# Side-chain swaps in a minibinder for 5-formyltetrahydrofolate cyclo-ligase

Target, the *Eubacterium ventriosum* 5-formyltetrahydrofolate cyclo-ligase: MTDKKQLRKELIAKRKKMTDEEFSKKSLRICNRLLNNSQYLKSKVIYCYYSVNKEVDLLPFIKQALEDGKIIAFPKVKGQNMDFFEVKSLEELEPGYFNIPEPPETTPAPKGDLIIVPGVAFSKKGERLGYGGGFYDRFLEHHKVYTIGVAYDFQIMNSLPTEEHDRKLNEIITN

Starting binder, 65 residues: SVEDLSYDDLVEALKLIGKEMGFDYTAEEVKEMLENGDFGSESSAKAIVEFFADDPADIKAVVER

Modelled complex:
């Protein structure tokens, strides 16, 4: 097992061990910090993910961002590509691969001002370890957008086994 | 090659990929996802296995089981 695969396995297991109360409390703290973030306040178009498997739960953030008049978009994966589509409400989301909610392909998103990025681990330098599919890495390679990673404090590492070409995020927000 | 995967091997490969992502789906649940088109066509599902596999040998290990 590679260093990356072992680290993913360990941190995903640790994340899943959180109680529902811990999950909700930590996610809400992160959401509140996002809502007060200066880049969020300036942004009109925000690219989000739908949380699964006790990833940081963005639903409180997304609901408030919609009430704030922000344009919210979610990714849809098609083969090796990931594109973002605007939704007006969470009810527009449909089951996608592995039953992860995804948007219908009706309204391609405008250029994003901000993207909220999930991951398994992050470094204080802004490095990110994802799930191995490379979708966010490929998307960010071809799209210029301000990046905020969201993570629980236990996902923050001093260093990561990252590749020389890996992108660094602009900010990381933790609980 | 992912094109050589039987349907049952494709289901097991997707199940293993899901497990690495933190899902705990059964083979029957993955079959339902395939039938519902959640991965697109069978050819699209095979493409997903190919892009998530870091090493073709990992795909072959799934097939051998």
């Amino acid at each position: 097992m590679t260093d990356k695969k072992q680290l993913r396995k360990e941190l995903i297991a640790k994340r899943k061990k959180m109680t529902d109360e811990e999950f909700s409390k930590k996610s809400l703290r992160i959401c509140n910090r996002l809502l007060n973030n200066s880049q969020y306040l300036k942004s009109k178009v925000i690219y989000c993910y739908y949380s699964v498997n006790k990833e940081v739960d963005l639903l409180p953030f997304i609901k408030q961002a919609l009430e704030d008049g922000k344009i919210i978009a979610f990714p849809k994966v098609k083969g090796q590509n990931m594109d973002f589509f605007e939704v007006k409400s969470l009810e527009e989301l449909e089951p996608g691969y592995f039953n992860i909610p995804e948007p219908p392909e009706t309204t391609p998103a405008p250029k994003g001002d901000l993207i909220i990025v999930p991951g398994v681990a992050f470094s204080k330098k802004g490095e990110r370890l994802g799930y191995g599919g490379g979708f966010y890495d490929r998307f960010l390679e071809h799209h210029k957008v301000y990046t905020i990673g969201v993570a629980y404090d236990f996902q923050i590492m001093n260093s990561l086994p990252t590749e020389e070409h890996d992108r660094k995020l602009n900010e990381i927000i933790t609980n | 090659s992912v094109e050589d995967l039987s349907y049952d091997d494709l289901v097991e490969a997707l199940k293993l990929i899901g497990k690495e992502m933190g899902f705990d789906y059964t083979a029957e649940e993955v079959k339902e996802m395939l039938e519902n088109g959640d991965f697109g066509s069978e050819s699209s599902a095979k493409a997903i296995v190919e892009f998530f596999a870091d090493d073709p040998a990992d795909i072959k290990a799934v097939v051998e089981r």

The site centres on the target's loop residue Phe98, surrounded by binder residues Ile17, Met21, Phe23, Tyr25, Met33 and Phe39. The binder's third helix lies against target Gln80, Gly133 and Phe135, while its fourth forms a salt bridge with target Lys5.

All structures and binding outcomes here come from computation, and none has been measured. Each variant makes one swap in the template, the best binder so far, and is ranked against it.

## 1. F51S

F51S, in helix 3, ranks far better and becomes the template. The phenylalanine rested on target Gln80; serine instead sits against target Gly133 and hydrogen-bonds to Arg138. Binder Ile48 also gains contact with target Val77, suggesting that removing the bulky ring lets the helix settle more comfortably.

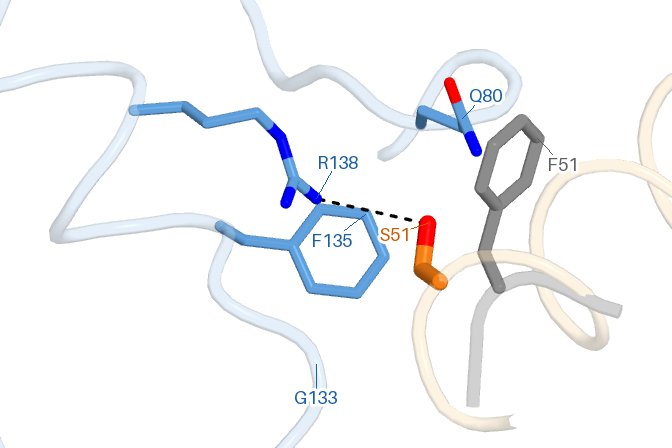
F51S with target Gln80, Gly133, Phe135 and Arg138, showing the old side chain in gray, the new in orange and target residues in blue. These views use one predicted model apiece and draw its polar contacts as dashes; the text follows the consensus of the predictions, so the two can differ.

## 2. D55T

D55T is predicted to be harmless but no improvement, so the template stays. This helix 3 position trades a salt bridge with target Arg8 for packing against target Gly132 and a hydrogen bond to its backbone. The two arrangements may be of similar worth.

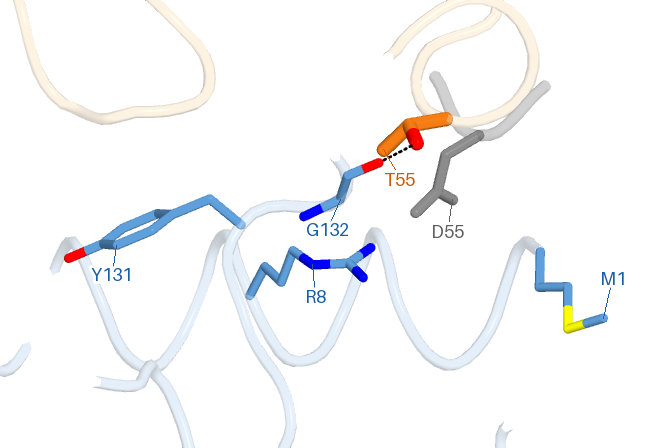
D55T with target Met1, Arg8, Tyr131 and Gly132.

## 3. I48V

I48V leaves the ranking about level and is not kept. Isoleucine reaches from helix 3 to target Val77 and Tyr97, whereas the shorter valine only grazes Val77 and Gly79. New contacts may compensate: binder Glu50 meets target Gln80, and binder Ser51 meets target Phe135.

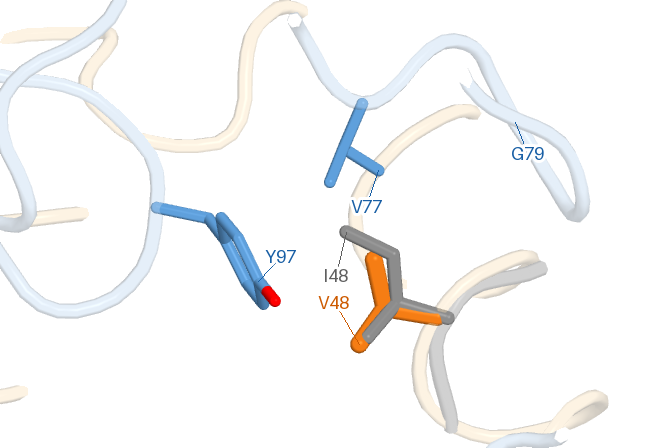
I48V with target Val77, Gly79 and Tyr97.

## 4. S51A

S51A ranks about the same, and serine stays. Alanine loses the hydrogen bond to target Arg138 but keeps Gly133 and adds Phe135, while binder Glu50 packs against and hydrogen-bonds to target Gln80. Small size therefore seems to matter more at position 51 than the hydroxyl.

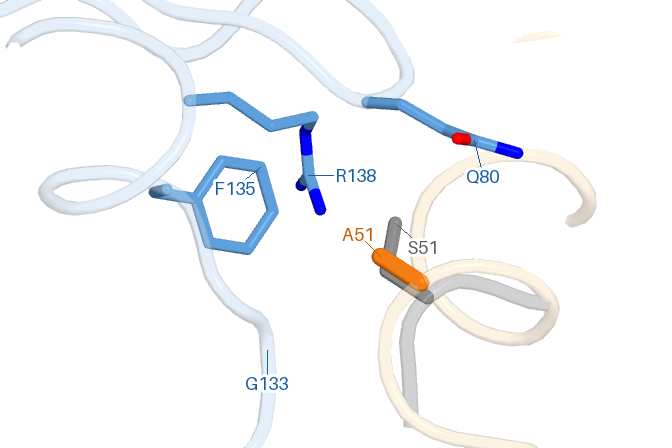
S51A with target Gln80, Gly133, Phe135 and Arg138.

## 5. G22K

G22K is predicted to be very harmful. In the loop after helix 1, the glycine backbone hydrogen-bonds to target Lys16. The variant cannot be placed reliably on the target, so its contacts are unknown, but a long, positive side chain plausibly fits poorly beside that lysine.

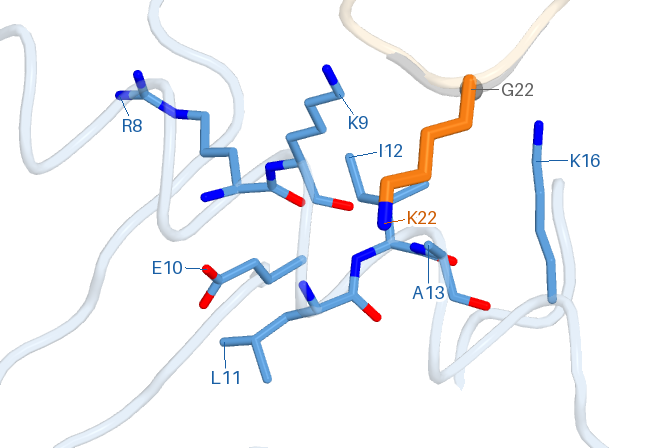
G22K overlaid on the template's pose, with target Arg8, Lys9, Ile12, Ala13 and Lys16.

## 6. L14F

L14F, in helix 1, ranks worse. Both leucine and phenylalanine lie against target Phe98, so the contacts do not explain the drop. A rigid ring may be harder to accommodate among the binder side chains already gathered there.

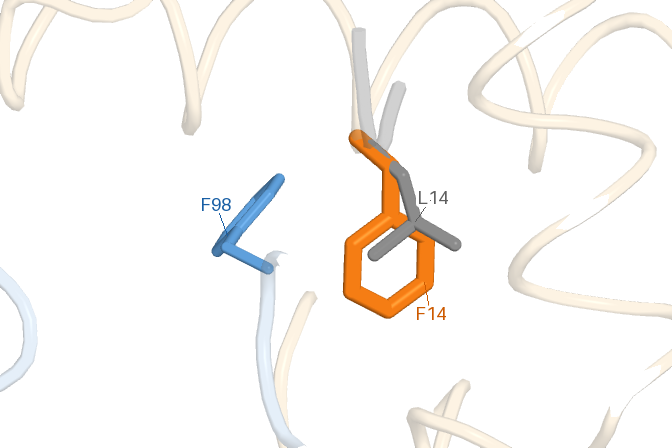
L14F with target Phe98.

## 7. F23Q

With F23Q, the design ranks far worse. The loop phenylalanine covers target Val52, Asn53, Phe98 and Ile100, while the glutamine variant yields no trustworthy binding geometry. A flexible polar amide is probably a poor substitute on this largely hydrophobic patch.

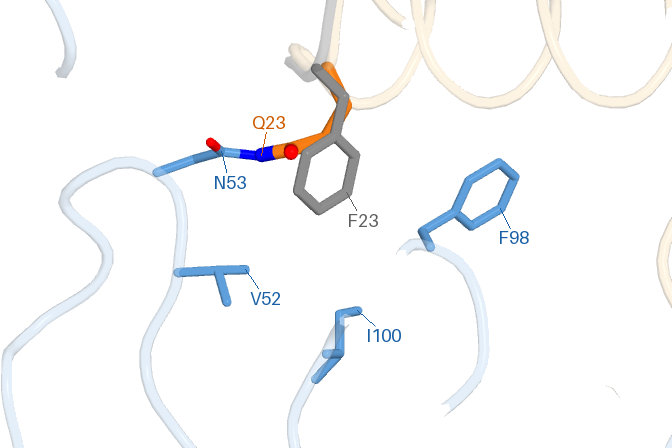
F23Q overlaid on the template's pose, with target Val52, Asn53, Phe98 and Ile100.

## 8. L14H

L14H is predicted to be harmful. Histidine gives up leucine's contact with target Phe98 to touch and hydrogen-bond to the neighbouring Tyr97. With both ring-shaped replacements ranking lower, position 14 appears to prefer an aliphatic side chain.

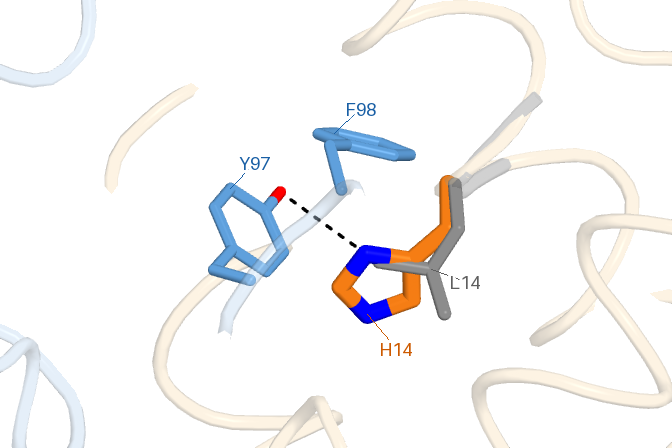
L14H with target Tyr97 and Phe98.

## 9. M21L

The helix 1 swap M21L ranks worse. Leucine preserves the backbone hydrogen bond to target Asn53 and the packing against Phe98 and Tyr131, so local contacts offer no explanation. Binder Asp55 does lose its salt bridge with target Arg8, perhaps because the branched side chain shifts how the binder sits.

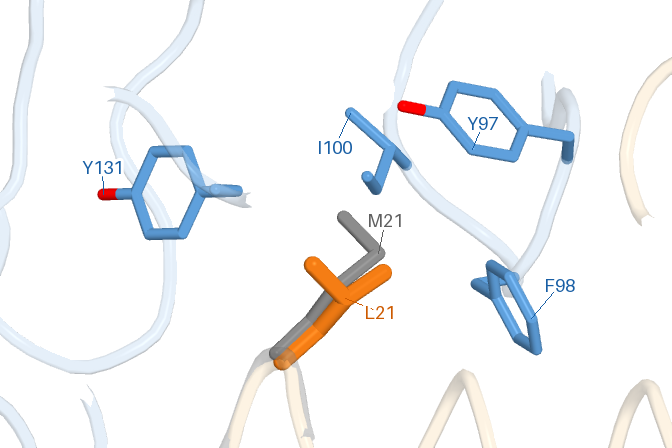
M21L with target Tyr97, Phe98, Ile100 and Tyr131.

## 10. M33S

M33S is predicted to be strongly harmful. Methionine extends from helix 2 to target Phe98, but serine makes no lasting contact with the target. The short polar side chain likely leaves a gap in the hydrophobic pocket around that ring.

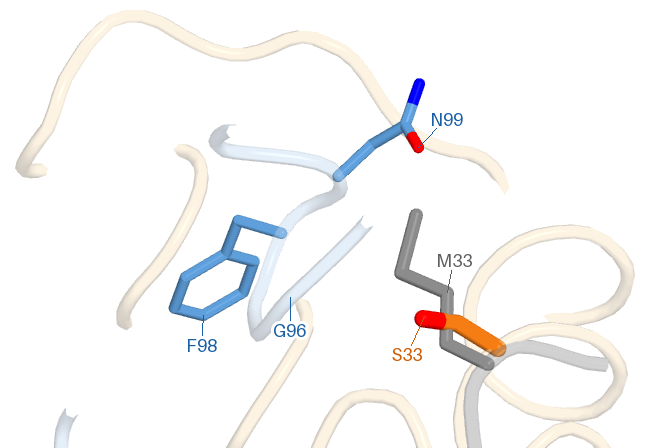
M33S with target Gly96, Phe98 and Asn99.

## 11. D38N

D38N is predicted to be helpful and joins the template. This loop residue keeps its backbone-to-backbone hydrogen bond with target Tyr97. Asparagine also rests against target Gly96 and hydrogen-bonds to its backbone and to target Asn99, which binder Met33 now touches too. The amide can donate hydrogen bonds where a carboxylate cannot, which probably accounts for the gain.

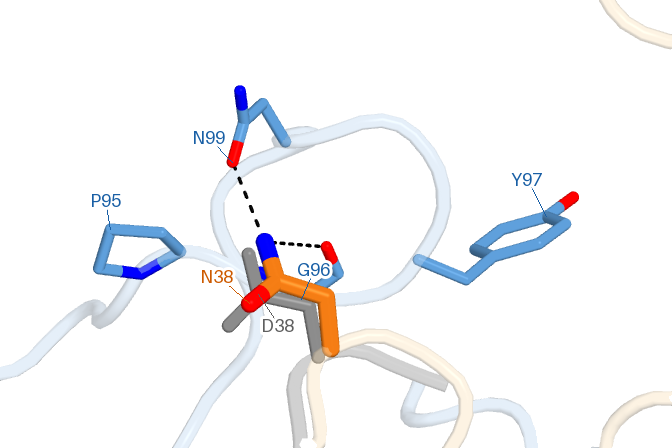
D38N with target Pro95, Gly96, Tyr97 and Asn99.

## 12. S44A

S44A makes no appreciable difference to the ranking and is left out. Serine and alanine alike only brush target Gly79, so the hydroxyl at this helix 3 position seems to contribute little.

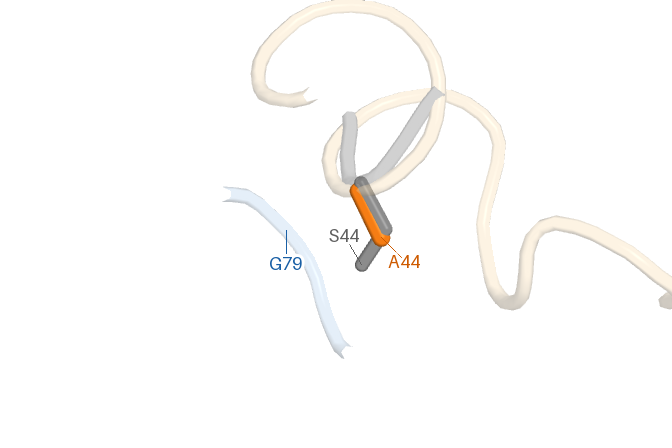
S44A with target Gly79.

## 13. D55Q

D55Q is predicted to be harmless, with the template unchanged. Here the aspartate forms salt bridges with target Lys4 and Arg8 and lies against Gly132; glutamine retains only the Gly132 contact. Those charge pairs may add little, as is common when water competes for them.

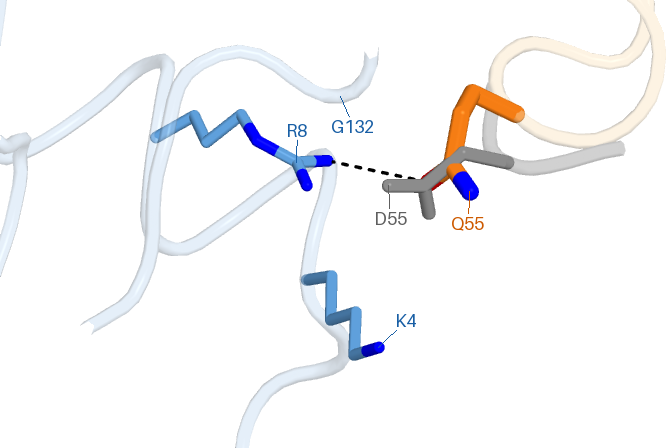
D55Q with target Lys4, Arg8 and Gly132.

## 14. F23V

F23V ranks worse. Where the ring spanned target Val52, Asn53, Phe98 and Ile100, valine scarcely reaches Asn53. Binder Met21 loses its hydrogen bond to target Asn53, and binder Phe39 loses target Tyr97, although binder Glu20 gains a salt bridge with target Lys5. Position 23 apparently needs size as well as hydrophobicity.

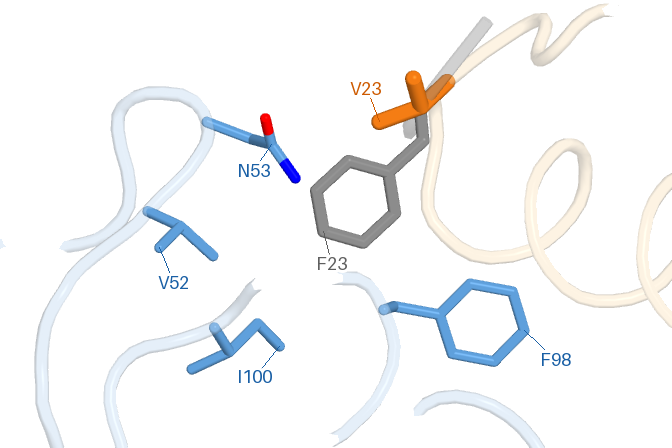
F23V with target Val52, Asn53, Phe98 and Ile100.

## 15. P56F

P56F ranks better and is carried forward. Proline, in the loop after helix 3, has no consistent target contact, whereas phenylalanine lies against target Lys5 and Gly132. Binder Glu20 gains a salt bridge with target Lys5 and binder Glu50 a hydrogen bond to target Gln80, while binder Asp55 loses its bridge to target Arg8. The ring likely helps by covering more surface, though freeing the backbone from proline may also contribute.

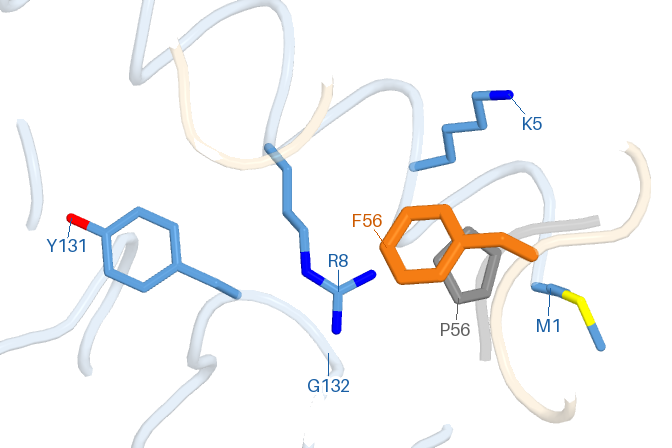
P56F with target Met1, Lys5, Arg8, Tyr131 and Gly132.

## 16. G22V

G22V comes out about even and is not adopted. The backbone hydrogen bond moves from target Lys16 to Asn53, and valine packs against target Ile12 and Asn53. Binder Glu20, Phe56 and Asp58 all lose their interactions with target Lys5, possibly cancelling that gain. Unlike lysine, this compact, uncharged side chain is tolerated in place of glycine.

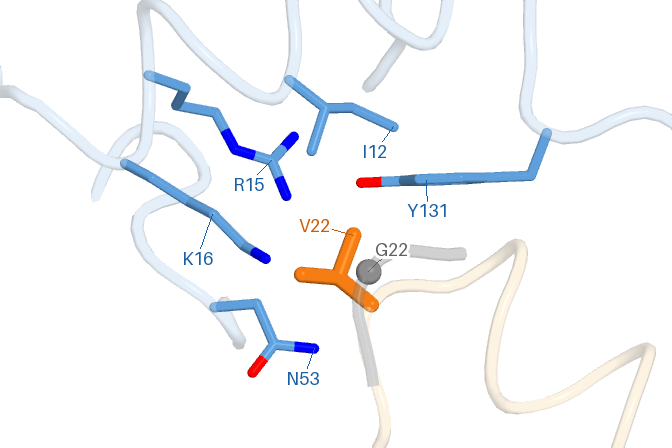
G22V with target Ile12, Arg15, Lys16, Asn53 and Tyr131.

## 17. S44D

S44D is predicted to be neutral, so serine remains. Aspartate replaces a glancing touch on target Gly79 with packing against target Lys78, without a salt bridge. Meanwhile, binder Met21 loses its backbone hydrogen bond to target Asn53, which may offset any benefit.

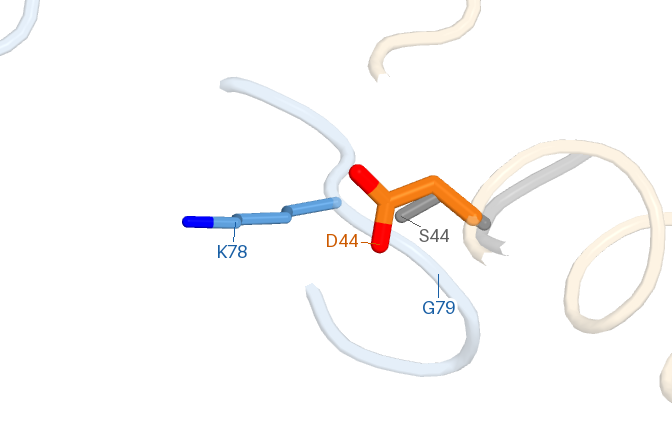
S44D with target Lys78 and Gly79.

## 18. D55Q

D55Q, now on the template containing Phe56, again ranks about the same and is not kept. Aspartate by this point only skims target Met1 and Gly132, so it has no salt bridge to lose. Glutamine makes fuller contact with Gly132, to no evident advantage.

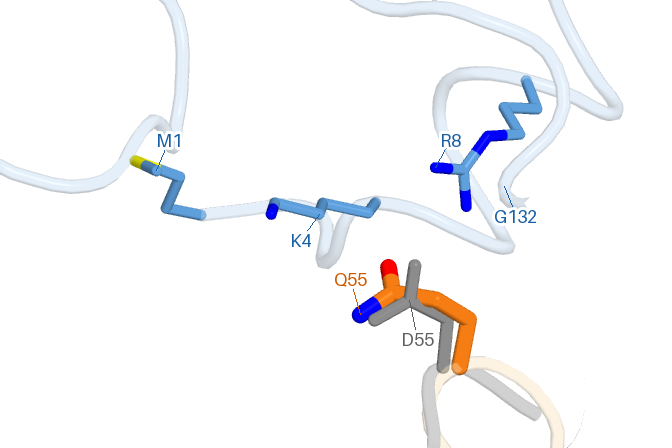
D55Q with target Met1, Lys4, Arg8 and Gly132.

## 19. D54A

D54A is predicted to be harmless but brings no gain, and the template stands. Neither side chain at this helix 3 position keeps contact with the target, consistent with the unchanged ranking.

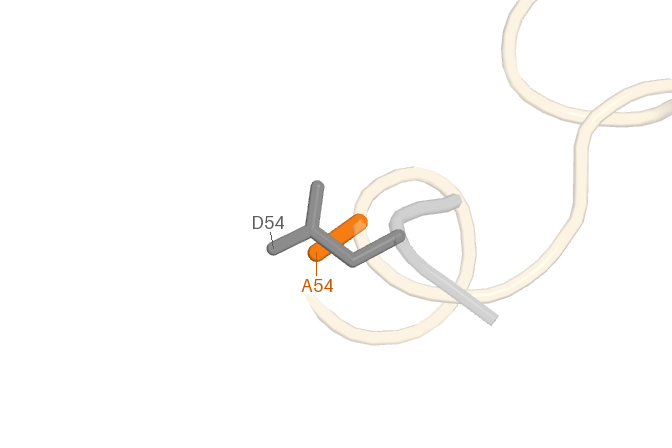
D54A, with no target residue near enough to draw.

## The best design and what the target wants

The best design combines F51S, D38N and P56F and ranks far better than the start, with a confidently predicted interface.

Final binder: SVEDLSYDDLVEALKLIGKEMGFDYTAEEVKEMLENGNFGSESSAKAIVESFADDFADIKAVVER

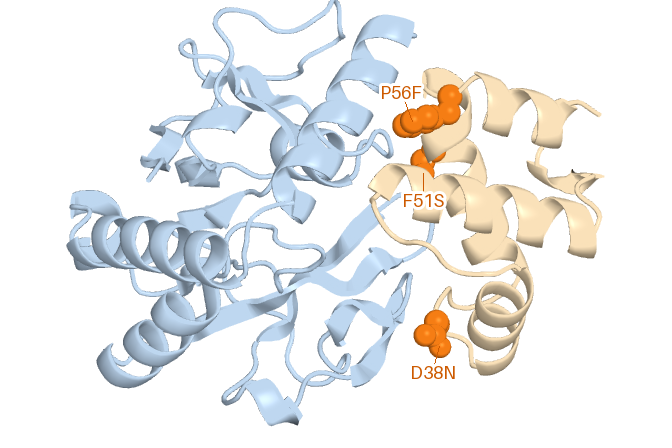
The final complex, with the target pale blue, the binder pale orange and the side chains changed from the start as orange spheres.

The predictions favor a well-filled hydrophobic pocket around target Phe98. On the binder, that means a large aromatic residue at 23, methionines at 21 and 33, and leucine rather than a ring at 14. Binder Ile17, Tyr25 and Phe39 also line the pocket but are untested. Beside it, asparagine at binder position 38 suits the hydrogen-bonding groups of target Gly96 and Asn99.

Near target Gly132 and Gly133, the predictions favor a small residue, serine or alanine, at binder position 51, and phenylalanine over proline at 56. Binder positions 44, 48, 54 and 55 tolerate the swaps tried, even those that remove salt bridges. The changes to avoid are shrinking the side chains at 23 or 33, leucine at 21, a bulky ring at 51, and lysine at 22, where glycine and valine are predicted to serve about equally well.